# A nanobody against a Methylococcus phosphorylase family protein

The target is a phosphorylase family protein from Methylococcus. The site is one face of a helix, together with the strands and loops beside it.

Target sequence: MIRIGVVVALPAESRTLTRRPLRRGKLLAVRDTLHFCLSGSGPDNAAKAARRLVEAGCNALVSWGCAGALEEHLQAGDLILPAEVVNVDGTVWPAHPGWHREAVRYAEALPCRVSTGRMTASGGIVHGREAKRTLAAATGAEAVDMESGAVIHTATVLGLPALAIRAIADDAATAIPRSVLDALDPHGDTRLPKLVYNLARRPSDIPDLLRLAMAFKAASATLRAMGPHLHAPGKF

Starting nanobody (VHH, 116 residues): QVQLQESGGGLVQAGGSLRLSCAASGNISSTDPMGWYRQAPGKEREFVAGIGVRVTNYADSVKGRFTISRDNAKNTVYLQMNSLKPEDTAVYYCAAVSTRDGKLYWGQGTQVTVSS

The predicted pose of the binder on its target:
């Protein structure tokens, strides 16, 4: 019996999986076959969450959330089902081939665009056109996040199938506003009072914040549309 | 503290060659993404070439003429520029992304001038 453990980094992303609040470090069993863990941002947090899901009896892992685009053809709301995640040191972590095929088959019926290109990993937020272009040019990756490499690596070490299921929330051309960057805590969560304060001091960031909010809304819709695959993943 | 130190710029006639070097130190490892950008007078800074452990990539305008390479022992990236044209005239900047923090770092730039 397949028991899927889903690693999700941020509370806002977890709301695409469930309306129930998740607490960082706690597991939520929605069914015997589907468990969620809110990890916090970054590869170390993601690896810890993945191991906890396996210790709780999960035998397949998913990295779930948003990603940053590295190629200009990718747009907010595009679904990324990477065939592999590559580290900058050249290490390759492939998605489970059979499960990836089932996920792509499911995704083909969705109204969003689907890309299966390479993703890469970063230990921190990569923002700005030039940083993204430099990373893309060095890895051949079309998208980046901070968790999927760690999740798939953990699964690979344990001999378990894994996928990354990501939606683009940050396009390749748009910089993240200073007001937003300065309001993030070490786990990547937005400190709302700080954000409001920063925007009051820099109201010229408001148009870019609205653009970012709309991009996140599009990514969230895509992730919700992919949710049923977690409940009925097919045979792999 | 990240430091990127460019060298090798100068004046060259069209059709000539130059080799740029960029030595990295501090929080940039030999596996971190590195690359070259250039900025001509009155224009935006543009990508020229990038290098990772297994991948190189080039802007279309320089493919076949420029070669990026890396010496990991010296933590140094090179740009071999052949068949230079007047439109290659620019300040050339070394860039690196530290994947530990996701931040982009720049060198000071080195002038390349191609005379016709």
């Amino acid at each position: 019996m397949i028991r899927i453990g889903v690693v999700v980094a941020l509370p806002a992303e977890s709301r695409t999986l469930t309306r129930r609040p998740l607490r960082r470090g706690k597991l939520l069993a929605v069914r015997d076959t589907l468990h969620f863990c809110l990890s916090g941002s970054g590869p170390d947090n993601a690896a810890k969450a993945a191991r906890r899901l396996v210790e709780a009896g999960c035998n397949a892992l998913v990295s779930w959330g948003c990603a940053g685009a590295l190629e200009e053809h990718l747009q907010a709301g595009d679904l990324i089902l990477p065939a592999e995640v590559v580290n900058v040191d050249g290490t390759v972590w492939p998605a489970h081939p059979g499960w990836h095929r089932e996920a792509v088959r499911y995704a083909e019926a969705l109204p969003c665009r689907v890309s299966t290109g390479r993703m890469t990993a970063s230990g921190g937020i990569v923002h700005g056109r030039e940083a993204k272009r430099t990373l893309a040019a060095a890895t051949g990756a079309e998208a980046v996040d901070m968790e999927s490499g760690a999740v798939i690596h953990t699964a690979t070490v344990l001999g378990l199938p894994a996928l990354a299921i990501r939606a683009i929330a940050d396009d390749a051309a748009t910089a993240i506003p200073r007001s937003v960057l300065d309001a993030l805590d070490p786990h990547g969560d937005t400190r709302l009072p700080k954000l409001v304060y920063n925007l009051a001091r820099r109201p010229s960031d408001i148009p870019d914040l609205l653009r970012l909010a709309m991009a996140f809304k599009a990514a969230s819709a895509t992730l919700r549309a992919m949710g049923p695959h977690l409940h009925a993943p097919g045979k792999f | 503290q990240v430091q990127l130190q460019e060298s090798g710029g100068g004046l060259v006639q069209a059709g000539g060659s130059l080799r740029l070097s960029c030595a990295a130190s501090g929080n940039i490892s030999s596996t971190d993404p590195m690359g070259w950008y250039r900025q001509a007078p009155g224009k935006e800074r543009e990508f020229v070439a990038g290098i990772g452990v297994r991948v190189t990539n080039y802007a279309d305008s320089v493919k076949g003429r420029f070669t990026i390479s890396r010496d990991n022992a010296k933590n140094t990236v090179y740009l071999q520029m052949n068949s230079l044209k007047p439109e290659d005239t620019a300040v050339y900047y070394c860039a690196a992304v530290s994947t530990r923090d996701g931040k982009l770092y720049w060198g000071q730039g080195t002038q390349v001038t191609v005379s016709s």

The structures and all effects on binding are a model's predictions, plausible but not measured. Numbering is sequential along each chain, not by an antibody scheme.

At the start, binder framework residues Y37, R45, F47 and W106 lie against the target helix that runs from E130 to T139. The CDRs cover more of this helix and reach target loops around V88 and G123.

## Trial 1: positions 51 and 104

The changes are I to L at position 51 in CDR2 and L to Y at position 104 in CDR3. I51 only grazes target A138, while L104 rests on E130 and A131. The pair is computed to be strongly unfavorable and is dropped. No reliable binding pose emerges, so contacts cannot explain the loss.

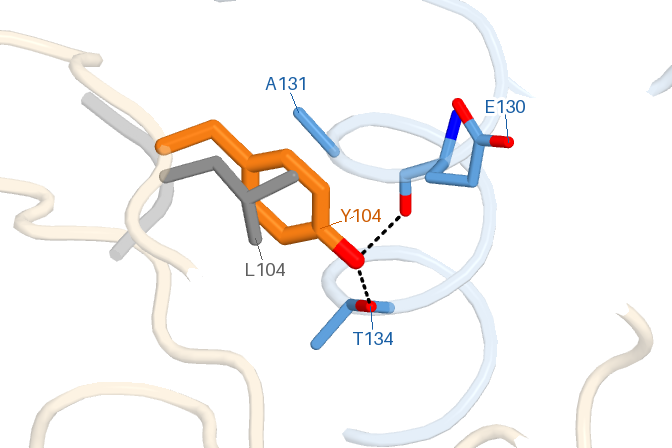
L to Y at position 104, with the old side chain gray, the new one orange, and target E130, A131 and T134 blue. Throughout, dashed lines are the polar contacts of just the one model drawn; a bond that most other predictions lack is treated as absent in the text.

## Trial 2: position 104

The leucine on target E130 and A131 now changes alone, L to H at position 104. Predicted affinity decreases, so leucine stays. H104 keeps A131 and hydrogen-bonds to T134, and binder T99 gains a backbone hydrogen bond to target S122. These additions apparently do not repay the lost packing on E130.

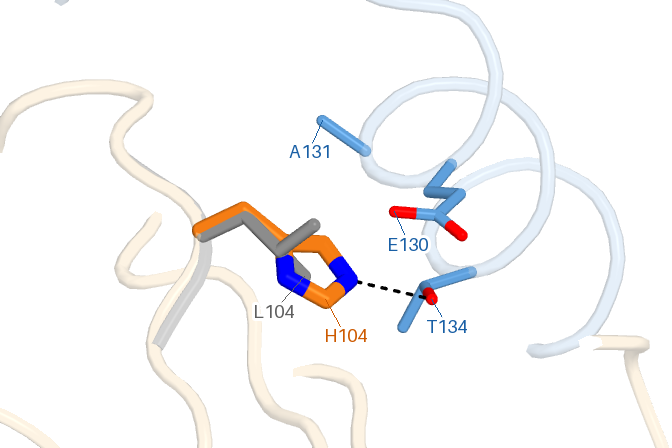
L to H at position 104, with target E130, A131 and T134.

## Trial 3: position 51

I to V at position 51 shortens the residue that grazes target A138. Predicted affinity is essentially unchanged, and isoleucine is retained. Valine makes the same marginal contact, so the missing carbon probably matters little to the interface.

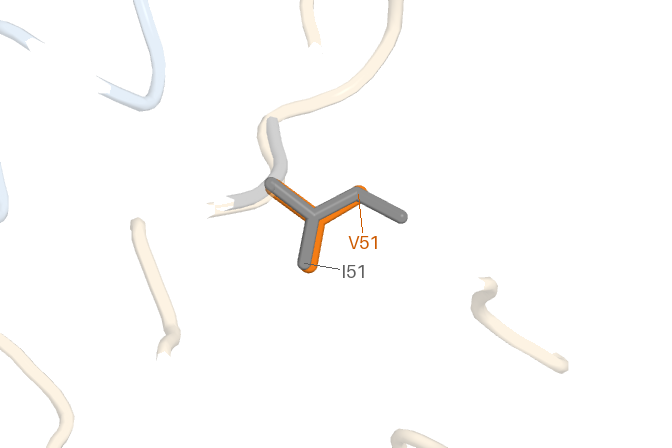
I to V at position 51, with no target residue close enough to draw.

## Trial 4: positions 97 and 99

CDR3 takes V to K at position 97 and T to S at position 99. V97 lies against target A131 and T134; T99 touches target V88 and pairs backbones with G123. Predicted affinity decreases sharply, and neither change is kept. The pose is too uncertain to read, though a long, charged lysine may fit poorly against the helix.

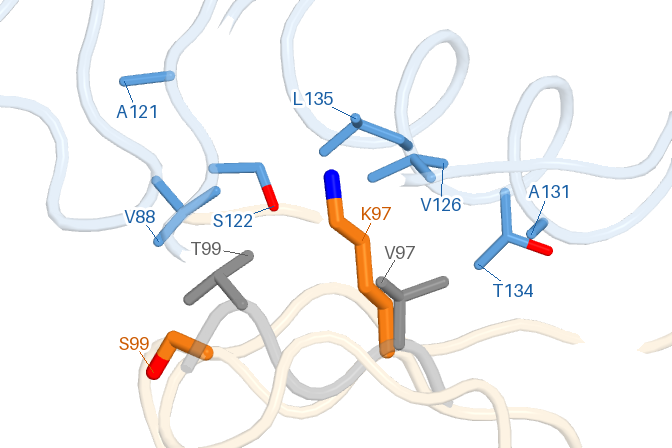
V to K at position 97 and T to S at position 99, laid onto the earlier pose near target V88, A131 and T134.

## Trial 5: positions 97 and 104

V to I at position 97 comes with L to P at position 104. Between them, the old residues cover target E130, A131 and T134. This is computed to be very unfavorable and is discarded. I97 preserves valine's contacts, but P104 reaches only A131. As with histidine, packing on E130 is lost, and proline may also distort the CDR3 backbone.

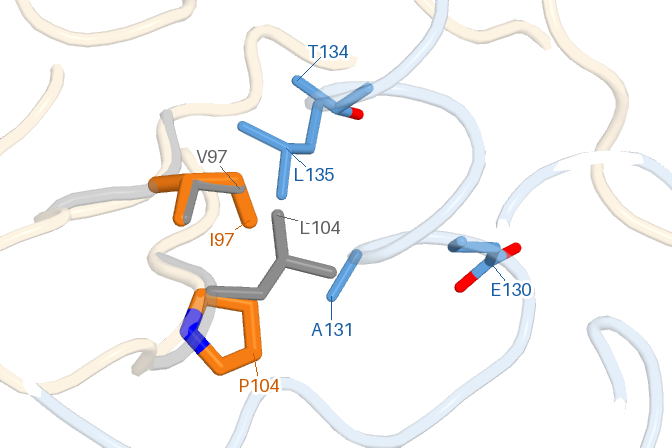
V to I at position 97 and L to P at position 104, with target E130, A131, T134 and L135.

## Trial 6: position 100

R to N at position 100 replaces a CDR3 residue that skims target G123 and G124. The computed effect is about neutral, so arginine remains. Asparagine is equally peripheral, suggesting that the positive charge contributes little.

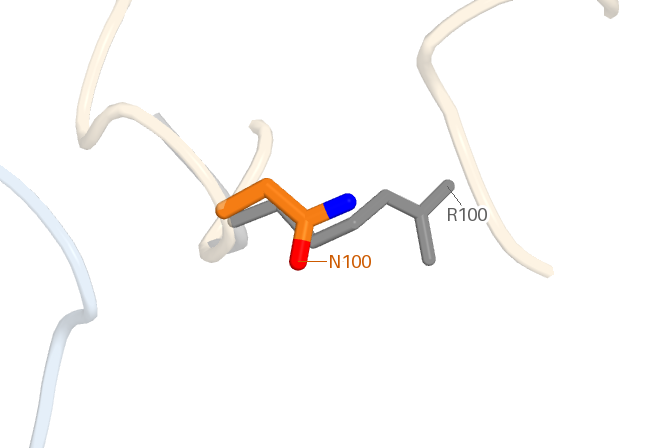
R to N at position 100, with no target residue near enough to show.

## Trial 7: positions 54 and 99

R to G at position 54 in CDR2 accompanies T to S at position 99. R54 lies on target G90 and hydrogen-bonds to its backbone; T99 meets target V88 and G123. Predicted affinity holds roughly level, and the working design stands.

G54 makes no consistent contact, S99 keeps only the backbone bond to G123, and binder V55 leaves target T139. Both old side chains seem dispensable, which points to lysine as the likelier problem in trial 4.

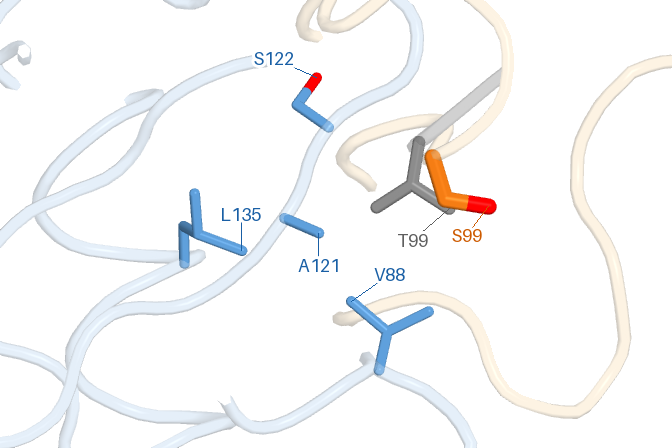
T to S at position 99, with target V88, A121, S122 and L135.

## Trial 8: positions 31 and 52

This trial combines T to H at position 31 in CDR1 with G to F at position 52 in CDR2. T31 sits on target D89, and G52 just reaches A138. The combination is computed to be unfavorable and is set aside. The nanobody docks differently, with H31 lacking a stable partner and F52 against target R51, V54, E55 and L158. The original pose may have no room for the phenyl ring.

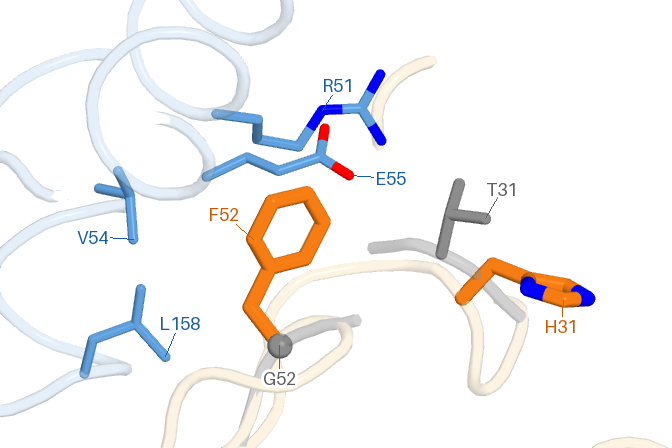
G to F at position 52 and T to H at position 31, with the old binder laid onto the new pose beside target R51, V54, E55 and L158.

## Trial 9: position 54

R to P at position 54 replaces the arginine that touches and hydrogen-bonds to target G90. Predicted affinity increases, and P54 enters the working design. Proline gives up the hydrogen bond but rests on both G90 and target V86. Since the glycine variant brought no gain, nonpolar packing or a stiffer loop seems a better explanation than simply removing arginine.

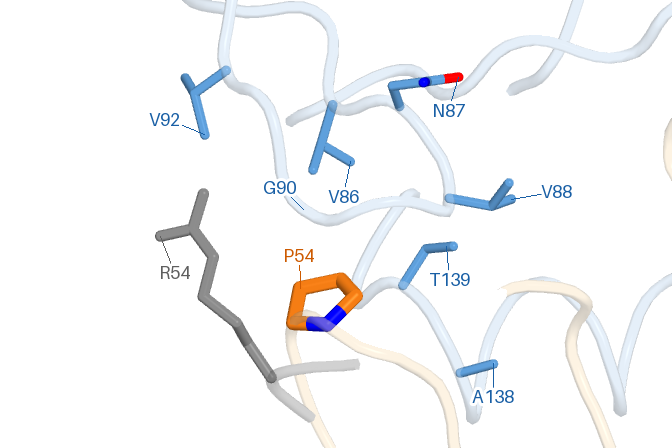
R to P at position 54, with target residues including V86, G90 and T139.

## Trial 10: positions 50 and 57

CDR2 receives G to I at position 50 and N to Y at position 57. G50 brushes target A137, and N57 lies against it. Predicted affinity decreases relative to the P54 design, which is retained.

I50 contacts target T134, A137 and A138, Y57 stays on A137, and binder V55 gains a backbone bond to A138. However, binder P33 loses target T134 and L135, and binder V97 loses A131. The added bulk probably props the helix away from its existing partners.

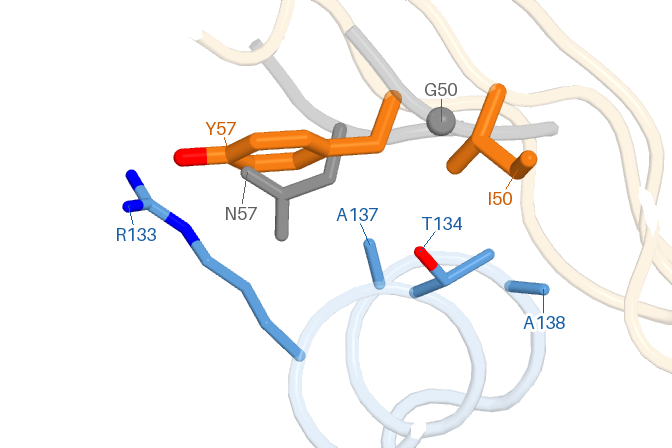
G to I at position 50 and N to Y at position 57, with target R133, T134, A137 and A138.

## Trial 11: positions 51 and 99

I to S at position 51 is paired with T to N at position 99. I51 grazes target A138; T99 touches target V88 and, in this working design, makes backbone bonds with S122 and G123. The pair is computed to be unfavorable and is not adopted.

S51 remains marginal, while N99 trades the S122 bond for one to the V88 backbone. Binder P54 gains target V92, and V55 bonds to the A138 backbone. But binder P33 loses V88 and T134, and binder Y37 no longer packs against E130, which may outweigh those gains.

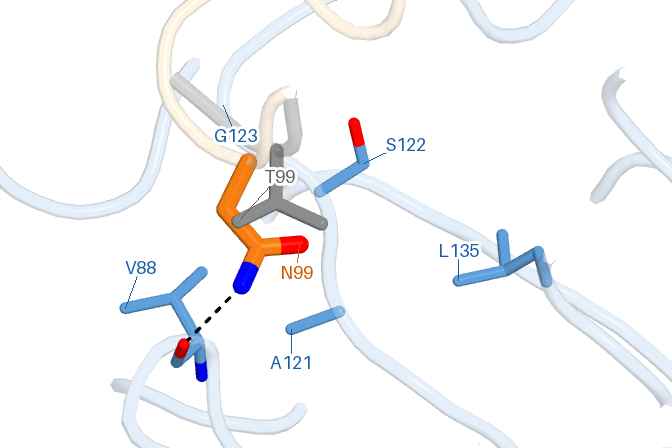
T to N at position 99, with target V88, A121, S122, G123 and L135.

## Trial 12: position 97

V to I at position 97, now alone, enlarges the residue on target A131 and T134. Predicted affinity hardly moves, so valine stays. I97 adds target L135 and binder L104 adds T134, but binder P33 loses both, so packing seems merely redistributed. This tolerance implicates P104 in trial 5.

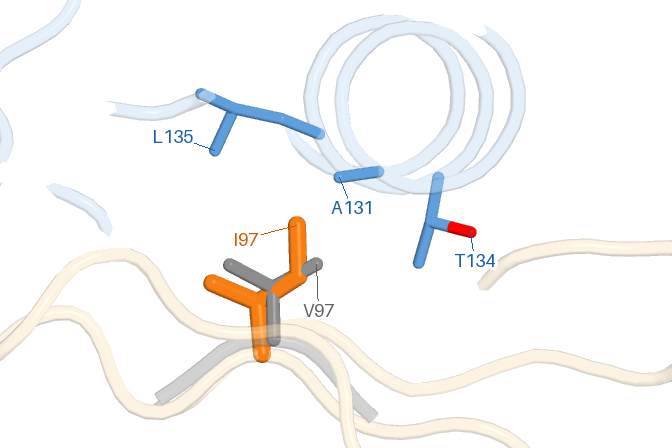
V to I at position 97, with target A131, T134 and L135.

## Trial 13: position 55

V to L at position 55 lengthens a CDR2 residue lying on target A138 and T139. The change is computed to be roughly neutral and is not kept. L55 holds only T139, and binder P54 loses target V86. That contact alone may therefore not explain proline's benefit.

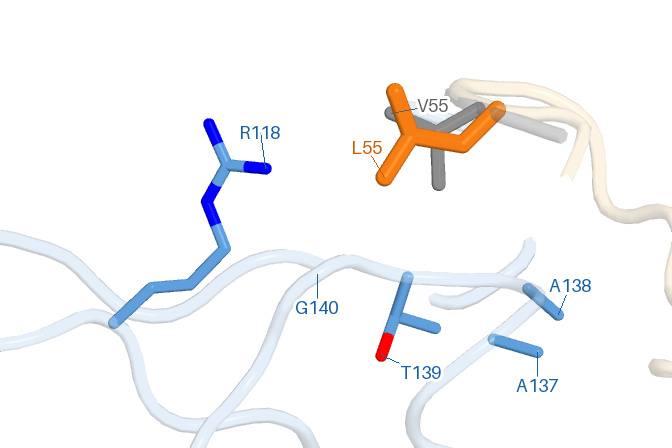
V to L at position 55, with target R118, A137, A138, T139 and G140.

## Trial 14: positions 52 and 102

The changes are G to L at position 52 and G to L at position 102. G52 lightly touches target A138, while G102 in CDR3 skims S122, G124, I125 and V126. A large decrease in predicted affinity leaves the working design as it was.

The pose shifts, placing L52 on target R51, V54 and L158, and L102 on target P43 and D44. The resemblance to trial 8 suggests that bulk at position 52 displaces the nanobody, although neither trial isolates it.

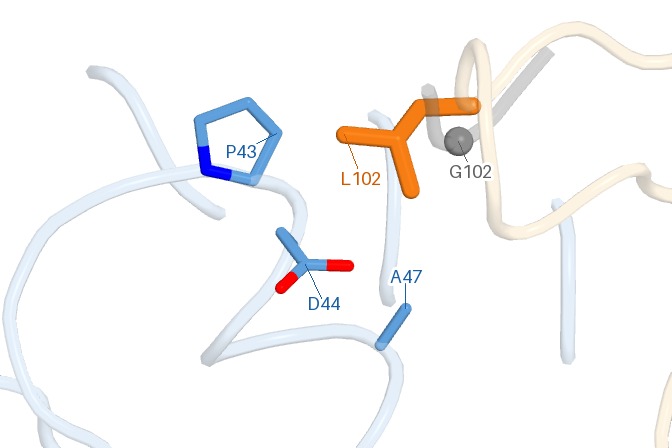
G to L at position 102, with the old binder laid onto the new pose near target P43, D44 and A47.

## Trial 15: positions 33 and 50

P to E at position 33 in CDR1 joins G to D at position 50. P33 nestles among target V88, T134, L135 and A138, and G50 brushes A137. The result is computed to be strongly unfavorable, and both changes are dropped. There is no dependable pose to inspect, but burying carboxylates against this largely nonpolar patch would probably be costly.

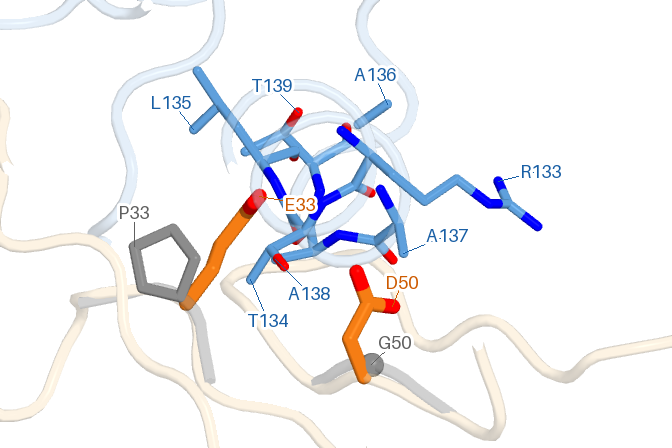
P to E at position 33 and G to D at position 50, laid onto the earlier pose beside target R133 through T139.

## Trial 16: positions 55 and 101

V to S at position 55 comes with D to T at position 101. V55 rests on target A138 and T139, while D101 in CDR3 skims G124 and I125. Predicted affinity increases, and both changes join the working design.

S55 keeps T139 and forms a backbone-to-backbone hydrogen bond with A138; T101 stays peripheral. A smaller residue may let CDR2 settle onto the helix end. However, that bond also appears in trials 10 and 11, and neither change is tested alone, so the credit stays with the pair.

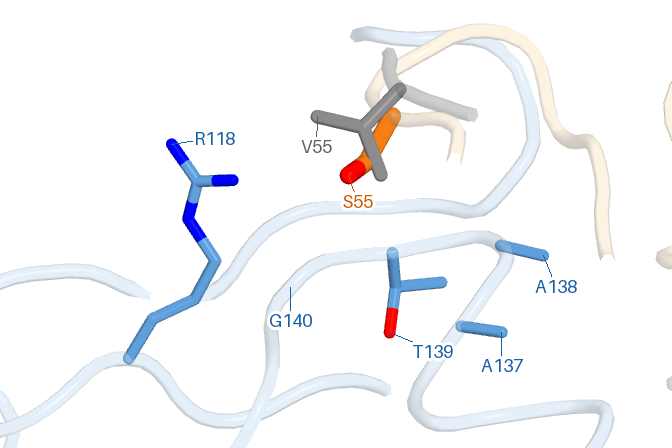
V to S at position 55, with target R118, A137, A138, T139 and G140.

## What this target wants from a binder

The best design comes from trial 16 and has higher predicted affinity than the start, with a confidently modelled interface. It carries R to P at position 54, V to S at position 55 and D to T at position 101.

Final sequence: QVQLQESGGGLVQAGGSLRLSCAASGNISSTDPMGWYRQAPGKEREFVAGIGVPSTNYADSVKGRFTISRDNAKNTVYLQMNSLKPEDTAVYYCAAVSTRTGKLYWGQGTQVTVSS

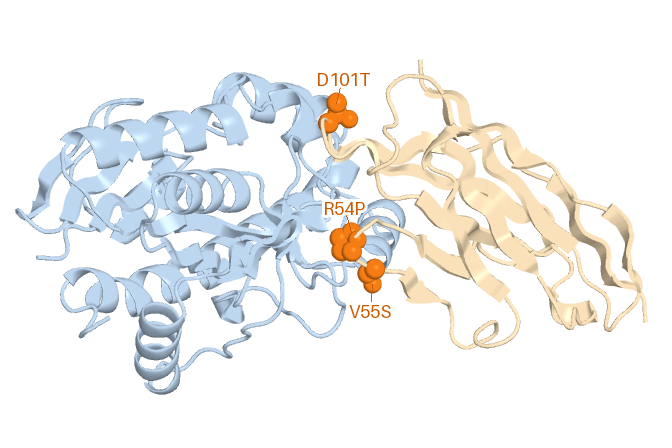
The whole final complex, with the target pale blue, the binder pale orange and the side chains that differ from the start as orange spheres.

The predictions favor a compact, mostly nonpolar surface against the target helix: proline at binder position 33, valine or isoleucine at 97, and leucine at 104. The framework, never varied here, completes that surface. Binder R45 forms a salt bridge with target E130, Y37 hydrogen-bonds to the helix, and F47 and W106 add aromatic packing.

Around this core, the predictions favor proline at binder position 54, and serine at 55 together with threonine at 101. Binder T99 and R100 hold the target's S122 to G124 loop through backbone hydrogen bonds, so their side chains seem less critical.

On the evidence of paired changes, the predictions argue against replacing the glycines at 50 and 52 or placing charge at 33 or 97. They also disfavor extra contacts that come at the expense of close packing on the helix.